Mutating a minibinder against a bacterial DUF971 family protein

The target is a bacterial DUF971 family protein: MQNYIQVKKIWQENDRQLGIIWTDDRKDIFDVVVLRRKCPCALCIDEWTHEPKLKPEDVPETLRPLMIQSVGRYALNIQFDDGHTTGIYTFTYLRELADGA

The starting binder is: QWPNEVSSELIPFIKKKAKEVKNLEELAEAIVKKVEEIFREKLGAEVEAEAEVHENYVDVEADVETEDGEKFAMLLRFDRKNGFIQFIFYPQ

The predicted pose of the binder on its target:
């Protein structure tokens, strides 16, 4: 059974990492570069083959998120300083990323 | 939508103000005042903003309650060393 999880707090942990505390009090830390490399939008992932369109080496190590905002009650939009603005990261996806780290 | 409207107004204000003030403490005071002004004017909201000044950056956190009782937070970072402005919006 899926419990719905919400964001309780988001912050920049350091120059390279974003932190999220969830409503179940779990704290996850995400590398900004990893979030960008794993952006699930159609510009980054081929919608038919599910293969990445984005080369990992094309993501600068100095990448910054410039804007993060909620989308409904289920996701975040993250806009990066490389001009990429279309990433919608569901809370489920973010927690899966954190589990696999 | 209002997060983009708020950020679009704050960014040019902060960039201009950063060139005019003597230090990050003065910048932080100006940002807090402007943040509270914008939320009150654009959303008719109750807002309380506070700043934390660091050696190379300023964080401003605003707790906002709209007229219809919705609550959210804005976290703004002006990073002088790395030359960026960041916004994080999430509900409370």
């Amino acid at each position: 059974m899926q419990n719905y999880i919400q964001v309780k707090k988001i912050w920049q942990e350091n120059d390279r990492q974003l932190g999220i505390i969830w409503t179940d009090d779990r704290k996850d830390i995400f590398d900004v570069v990893v979030l960008r490399r794993k952006c699930p939008c159609a510009l980054c992932i081929d919608e038919w083959t599910h293969e990445p369109k984005l080369k990992p080496e094309d993501v600068p190590e100095t990448l910054r998120p410039l804007m993060i905002q909620s989308v409904g009650r289920y996701a975040l939009n993250i806009q990066f300083d490389d001009g990429h603005t279309t990433g919608i990261y569901t809370f489920t996806y973010l927690r899966e990323l954190a589990d696999g780290a | 939508q209002w997060p983009n409207e708020v950020s679009s107004e704050l960014i040019p204000f902060i960039k201009k103000k950063a060139k005019e003030v003597k230090n990050l403490e003065e910048l932080a005071e100006a940002i807090v005042k402007k943040v509270e002004e914008i939320f009150r004017e654009k959303l008719g909201a109750e807002v309380e903003a506070e700043a934390e000044v660091h050696e190379n950056y300023v964080d401003v956190e605003a707790d906002v309650e709209t007229e219809d009782g919705e609550k959210f937070a804005m976290l703004l970072r002006f990073d002088r060393k790395n030359g960026f402005i960041q916004f994080i919006f999430y509900p409370q």

Every structure and outcome here is a computed prediction, and none has been measured.

1. Does I to R at position 11 make a tighter or a looser binder? The binder's I11 sits in the first helix and makes no steady contact with the target. Looser, by prediction, so the starting design stays. The arginine hydrogen-bonds to the backbone of target L66, but other contacts shift, and binder N82 loses target R64. A new hydrogen bond evidently does not guarantee a net gain.

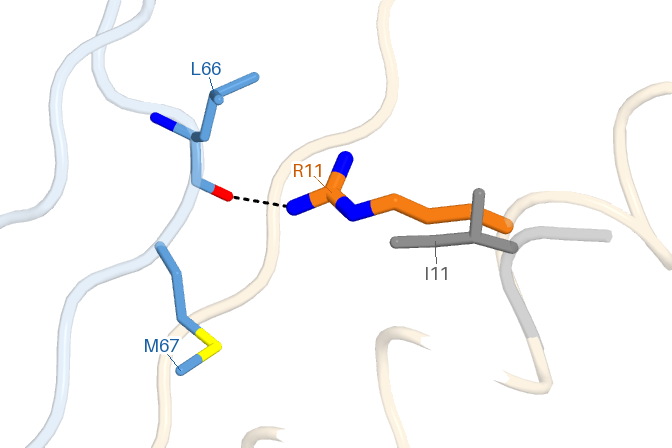
I to R at position 11 near target L66 and M67, with the old side chain in gray, the new one in orange and target residues in blue. Dashes in these pictures mark polar contacts in a single prediction; the discussion ignores those that don't recur across predictions.

2. Do P to L at position 3 and I to V at position 85 strengthen the binder's hold? P3, in the first helix, only grazes target Q69, and I85, in the fourth strand, grazes target L66. No, predicted binding gets much weaker. The replacements make the same faint contacts, which leaves the drop unexplained.

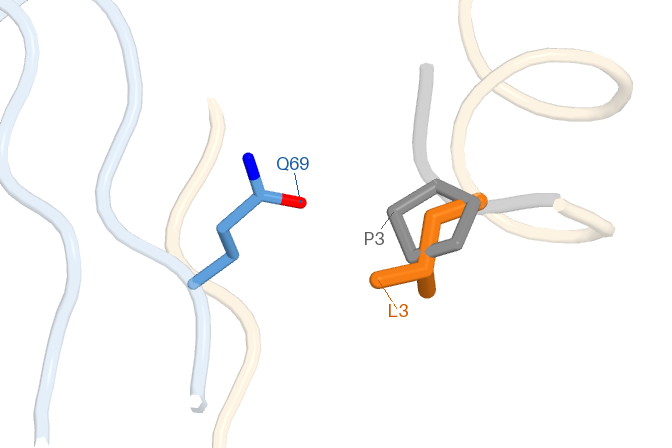
P to L at position 3, beside target Q69.

3. Would I to R at position 11 together with Y to F at position 90 help or hurt? I11 has no steady partner, while Y90, in the fourth strand, rests against target V7, K8, K9 and I10. They help in the model, and this becomes the best design so far. R11 bonds to the backbone of target L66 and lies against that residue, and binder N4 gains a hydrogen bond to target Q79. F90 keeps target V7 and I10 but trades the lysines for S70, L76 and F91. Only position 90 separates this from design 1, so losing the hydroxyl makes the difference, probably by letting the ring settle into a greasy pocket.

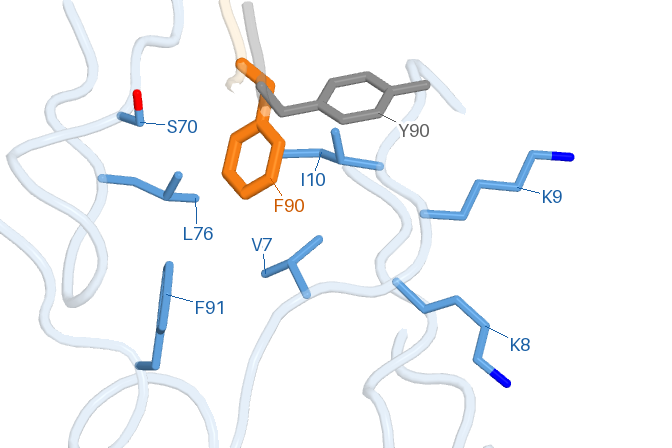
Y to F at position 90, with target V7, K8, K9, I10, S70, L76 and F91.

4. Is binding impaired by R to K at position 11 plus L to F at position 75? R11 holds target L66, and L75, in the third strand, brushes target I10, W11 and Q12. Yes, predicted binding is badly impaired. Neither new residue keeps a steady contact, and the bond from binder N4 to target Q79 disappears. Lysine may lack arginine's reach, or the ring may fit poorly; this design cannot separate the two.

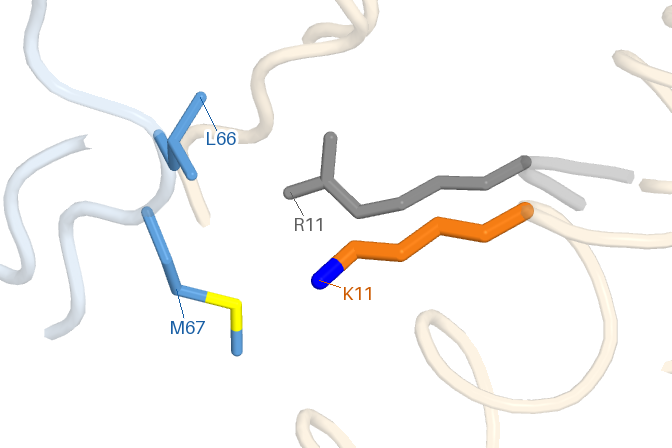
R to K at position 11, with target L66 and M67.

5. Are F to Q at position 84 and F to Y at position 87 a good idea or a bad one? Both sit in the fourth strand. F84 lies against target R64, P65, L66 and D81, while F87 leans on target M67 and forms backbone hydrogen bonds with L66 and I68. A bad idea: predicted affinity drops sharply. Y87 keeps those contacts, but Q84 retains only R64, and binder R11 lets go of target L66. Lost nonpolar packing is a plausible cause, though the added hydroxyl may also matter.

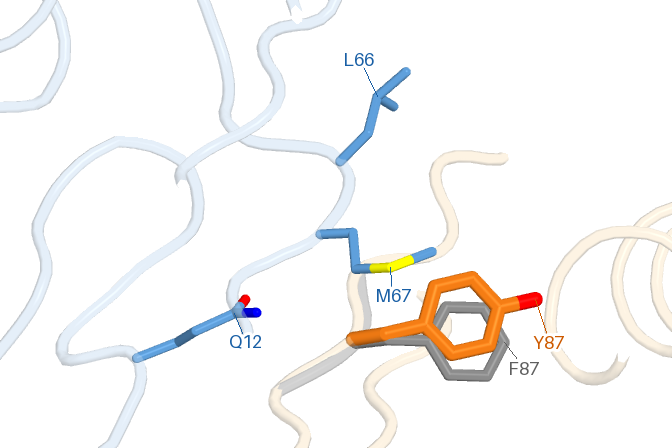
F to Y at position 87, with target Q12, L66 and M67.

6. Would L to I at position 76 and R to N at position 77 improve on the best design so far? In the binder's third strand, L76 has no steady target contact, while R77 lies along target Q12 and hydrogen-bonds to its backbone. No, the prediction is a large setback. I76 stays out of contact and N77 hardly reaches Q12. Asparagine is probably too short, although the branched isoleucine could also disturb the binder's own packing.

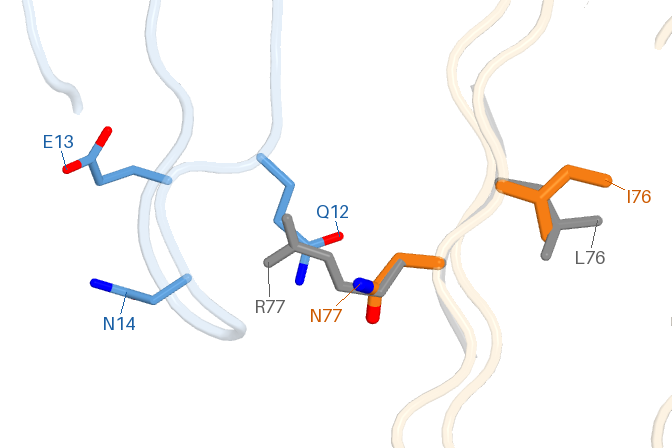
R to N at position 77 and L to I at position 76, near target Q12, E13 and N14.

7. Is binding tighter or looser with F to S at position 90? F90 nestles among target V7, I10, S70, L76 and F91. Much looser, the model says. Serine only skims I10 and S70. With no other mutation involved, this is good evidence that the mostly hydrophobic pocket needs more than a small polar side chain.

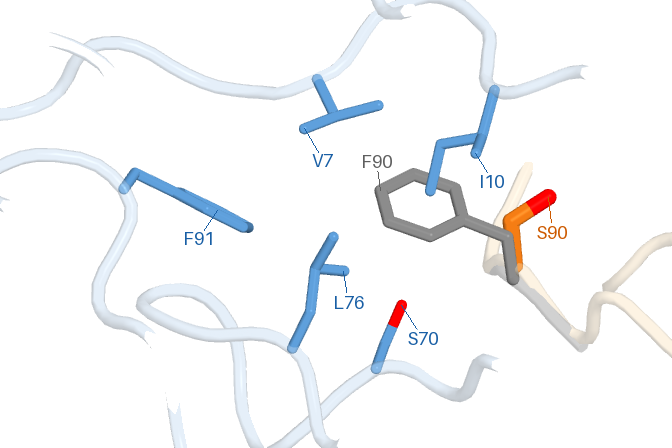
F to S at position 90, with target V7, I10, S70, L76 and F91.

8. Do R to I at position 11 and I to L at position 14 strengthen binding? R11 bonds to the backbone of target L66, while I14, in the same helix, has no steady target contact. No, computed binding gets weaker. Neither replacement engages the target, binder N4 loses target Q79, and binder F84 slips off target P65 and L66. Arginine may be useful now that F90 is present, but the second mutation clouds the comparison.

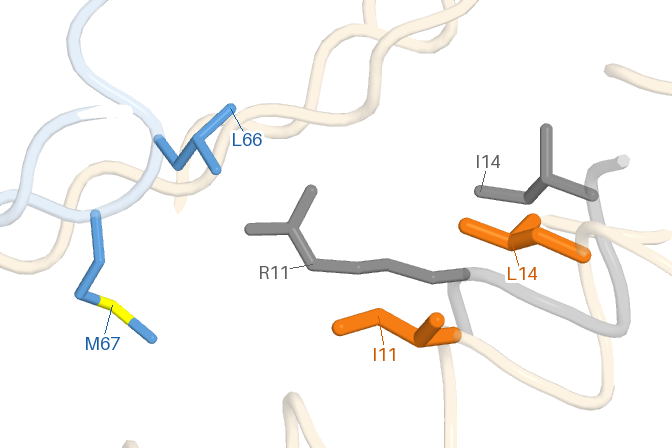
R to I at position 11 and I to L at position 14, near target L66 and M67.

9. Would R to T at position 77 and F to M at position 90 help or hurt? R77 holds target Q12, and F90 fills the pocket around target I10. They are predicted to hurt a great deal. T77 makes no steady contact, and M90 keeps most of the pocket but misses target F91. Both a shortened reach and the lost aromatic pairing could contribute.

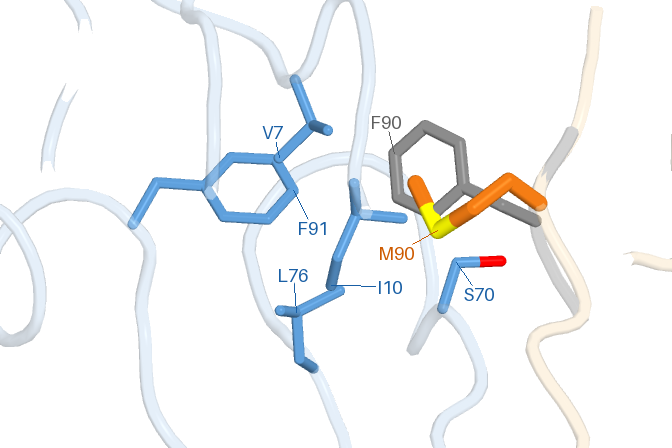
F to M at position 90, with target V7, I10, S70, L76 and F91.

10. Is binding impaired by R to D at position 11 alone? The arginine rests on target L66 and bonds to its backbone. Yes, predicted binding is impaired. Aspartate makes no steady contact, and binder N4 again loses target Q79. A short, negative side chain cannot donate a hydrogen bond to a backbone carbonyl, which is probably what arginine does here.

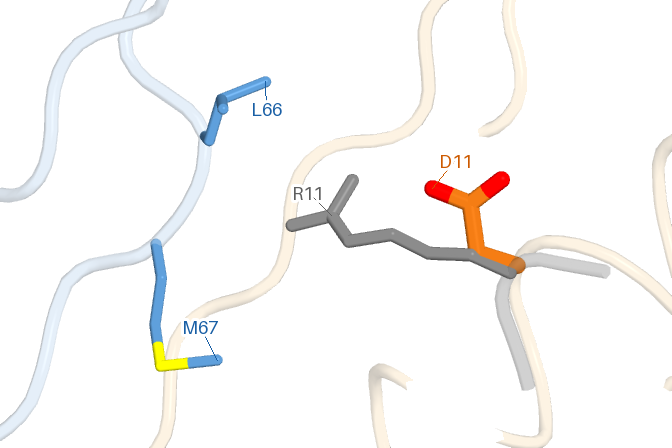
R to D at position 11, with target L66 and M67.

11. What about F to V at position 84 with F to W at position 87: good idea or bad? F84 covers target R64, P65, L66 and D81, and F87 touches target M67 while pairing with the backbone of L66 and I68. Bad, with a steep fall in predicted affinity. V84 scarcely meets R64, and W87 keeps M67 and I68 but loses the bond to L66. Valine may be too short, or tryptophan bulky enough to pry the paired strands apart.

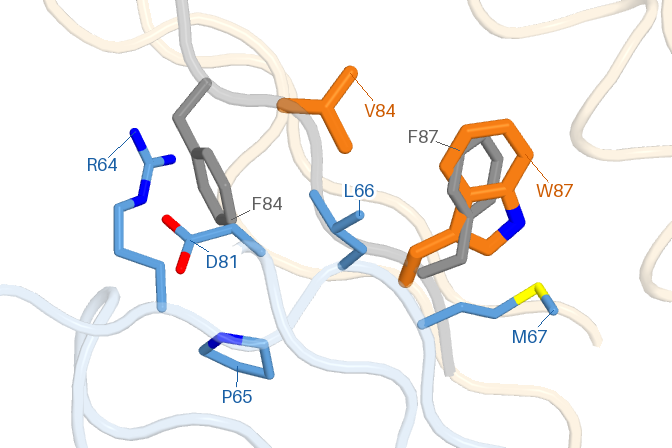
F to W at position 87 and F to V at position 84, with target R64, P65, L66, M67 and D81.

12. Would S to T at position 7 be an improvement? The binder's S7, in the first helix, just brushes target M67. No, it is a sideways move in predicted binding and is not carried forward. Threonine touches M67 just as lightly, so its extra methyl group seems to find little to do.

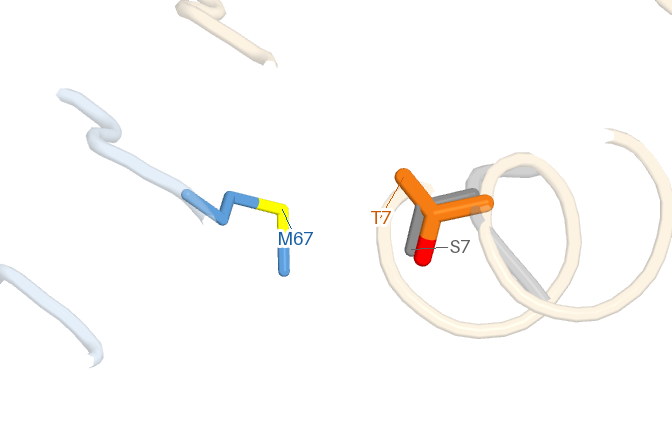
S to T at position 7, beside target M67.

13. Does F to L at position 84, by itself, give a tighter or a looser binder? The ring sits against target R64, P65, L66 and D81. Tighter, by prediction, and this is now the best design so far. L84 touches target D15 and R64, while binder R11 stops lying against target L66 but keeps its hydrogen bond. The contacts do not readily explain the gain. Leucine may simply fit better, being less bulky than phenylalanine, longer than valine and greasier than glutamine.

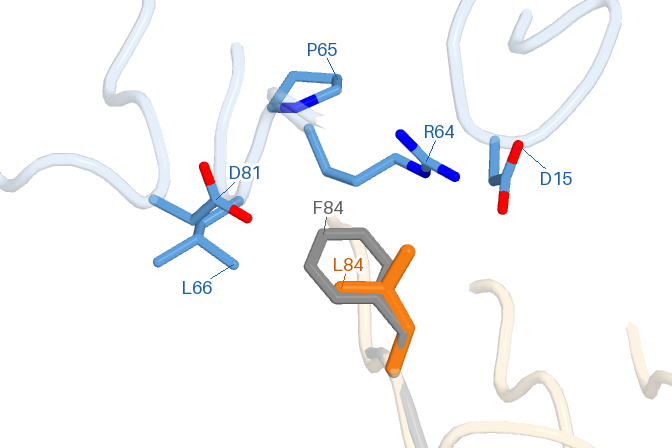
F to L at position 84, with target D15, R64, P65, L66 and D81.

14. Do R to K at position 11 and Q to G at position 92 strengthen the hold? R11 bonds to the backbone of target L66, and Q92, the binder's last residue, has no steady partner. No, modelled binding becomes far weaker. Neither replacement makes a steady contact, and the link from binder N4 to target Q79 is lost. The echo of design 4 suggests that positive charge alone cannot replace arginine, though lysine is never tested by itself.

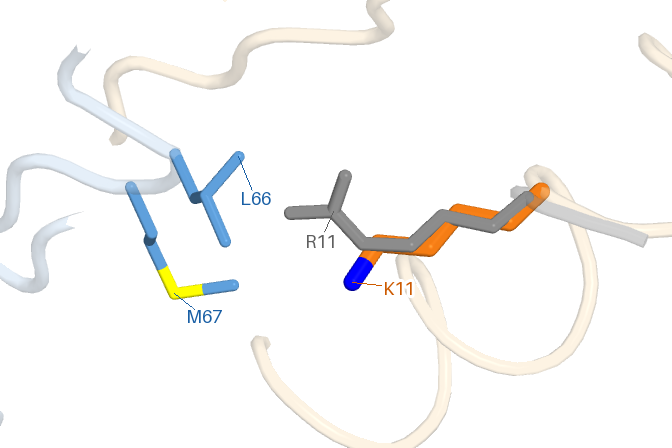
R to K at position 11, shown against target L66 and M67.

15. Would R to N at position 11 and F to Y at position 89 help or hurt? R11 bonds to target L66. F89, in the fourth strand, leans on target M67 and pairs with the backbone of I68 and S70. They hurt heavily in the prediction. The model cannot place this binder on the target with confidence, so there are no reliable contacts to interpret and neither mutation can be singled out.

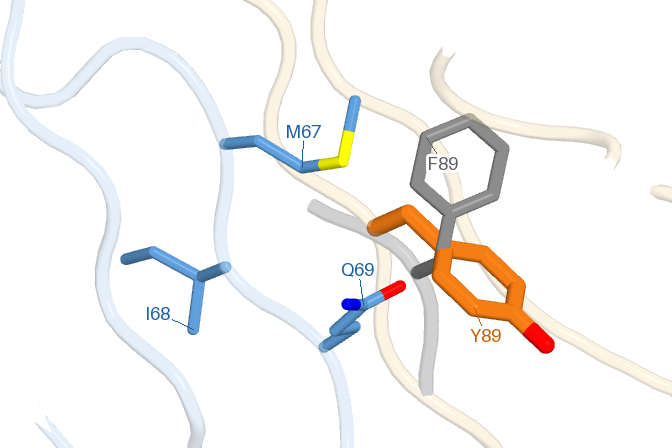
F to Y at position 89, with target M67, I68 and Q69.

16. Is binding impaired by Y to R at position 57 and D to N at position 79? Y57, in the second strand, has no steady target contact, while D79, in the third, sits close to the like-charged target D15. Not at all: predicted binding is enhanced, and both mutations join the best design so far. N79 hydrogen-bonds to D15, and binder R77 gains a salt bridge to D15 and contact with target N14. Replacing repulsion with attraction is the likely reason. R57 stays out of contact, but its contribution cannot be excluded.

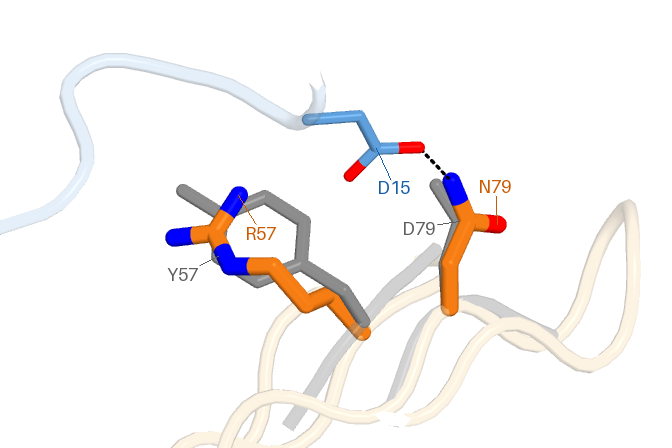
D to N at position 79 and Y to R at position 57, with target D15.

17. Is Q to A at position 1 a good idea or a bad one? Q1, at the binder's tip, has no steady contact with the target. Neither, really: predicted binding holds steady, and the mutation is not kept. Alanine makes no steady contact either, as might be expected at a loose chain end.

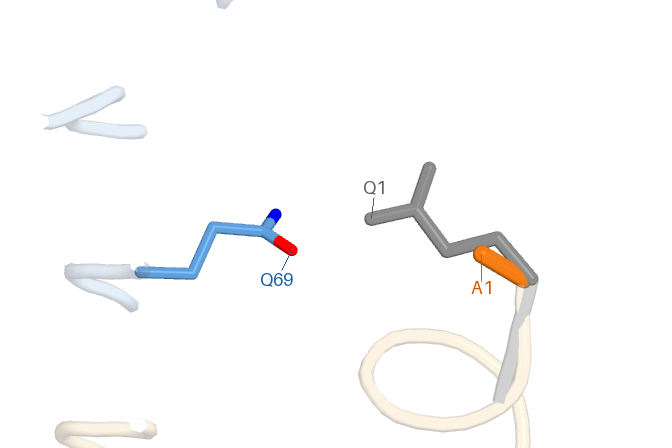
Q to A at position 1, with target Q69.

The best overall is design 16, which differs from the start by I to R at position 11, Y to R at 57, D to N at 79, F to L at 84 and Y to F at 90. Its interface is modelled confidently, and it is predicted to bind far better than the starting design.

Its sequence is: QWPNEVSSELRPFIKKKAKEVKNLEELAEAIVKKVEEIFREKLGAEVEAEAEVHENRVDVEADVETEDGEKFAMLLRFNRKNGLIQFIFFPQ

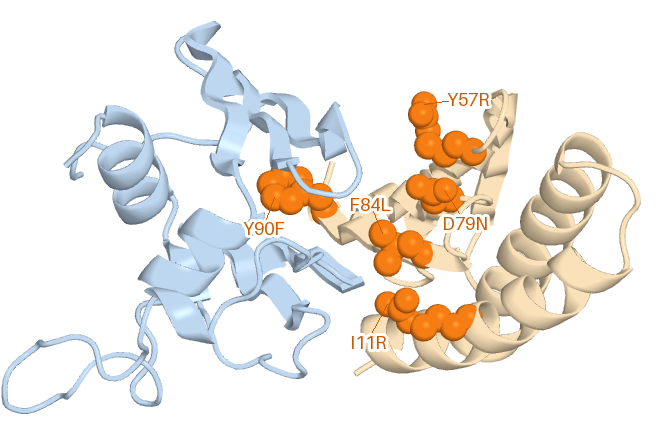
The final complex, with the target in pale blue, the binder in pale orange and the side chains that differ from the start as orange spheres.

For this target, the predictions favor a binder strand that pairs with the backbone of target L66, I68 and S70. Along it, binder F87 and F89 rest on target M67, binder I88 meets target I10, W11 and I68, and binder Q86 hydrogen-bonds to target Q12, D15 and P65. Position 90 does best with phenylalanine in the pocket lined by target V7, I10, L76 and F91, and position 84 with a medium-sized, nonpolar leucine.

Around that strand, the predictions favor a long, positive arginine at binder position 77 and a neutral hydrogen-bond donor at 79, both facing target D15. With F90 in place, they also favor arginine at 11, reaching the backbone of target L66, while binder N4 bonds to target Q79. They argue against a negative charge beside target D15, aspartate at 11, and serine or tyrosine at 90. Lysine at 11, shorter residues at 77 and larger or hydroxyl-bearing rings at 87 and 89 also look risky, although each is tested only alongside another mutation.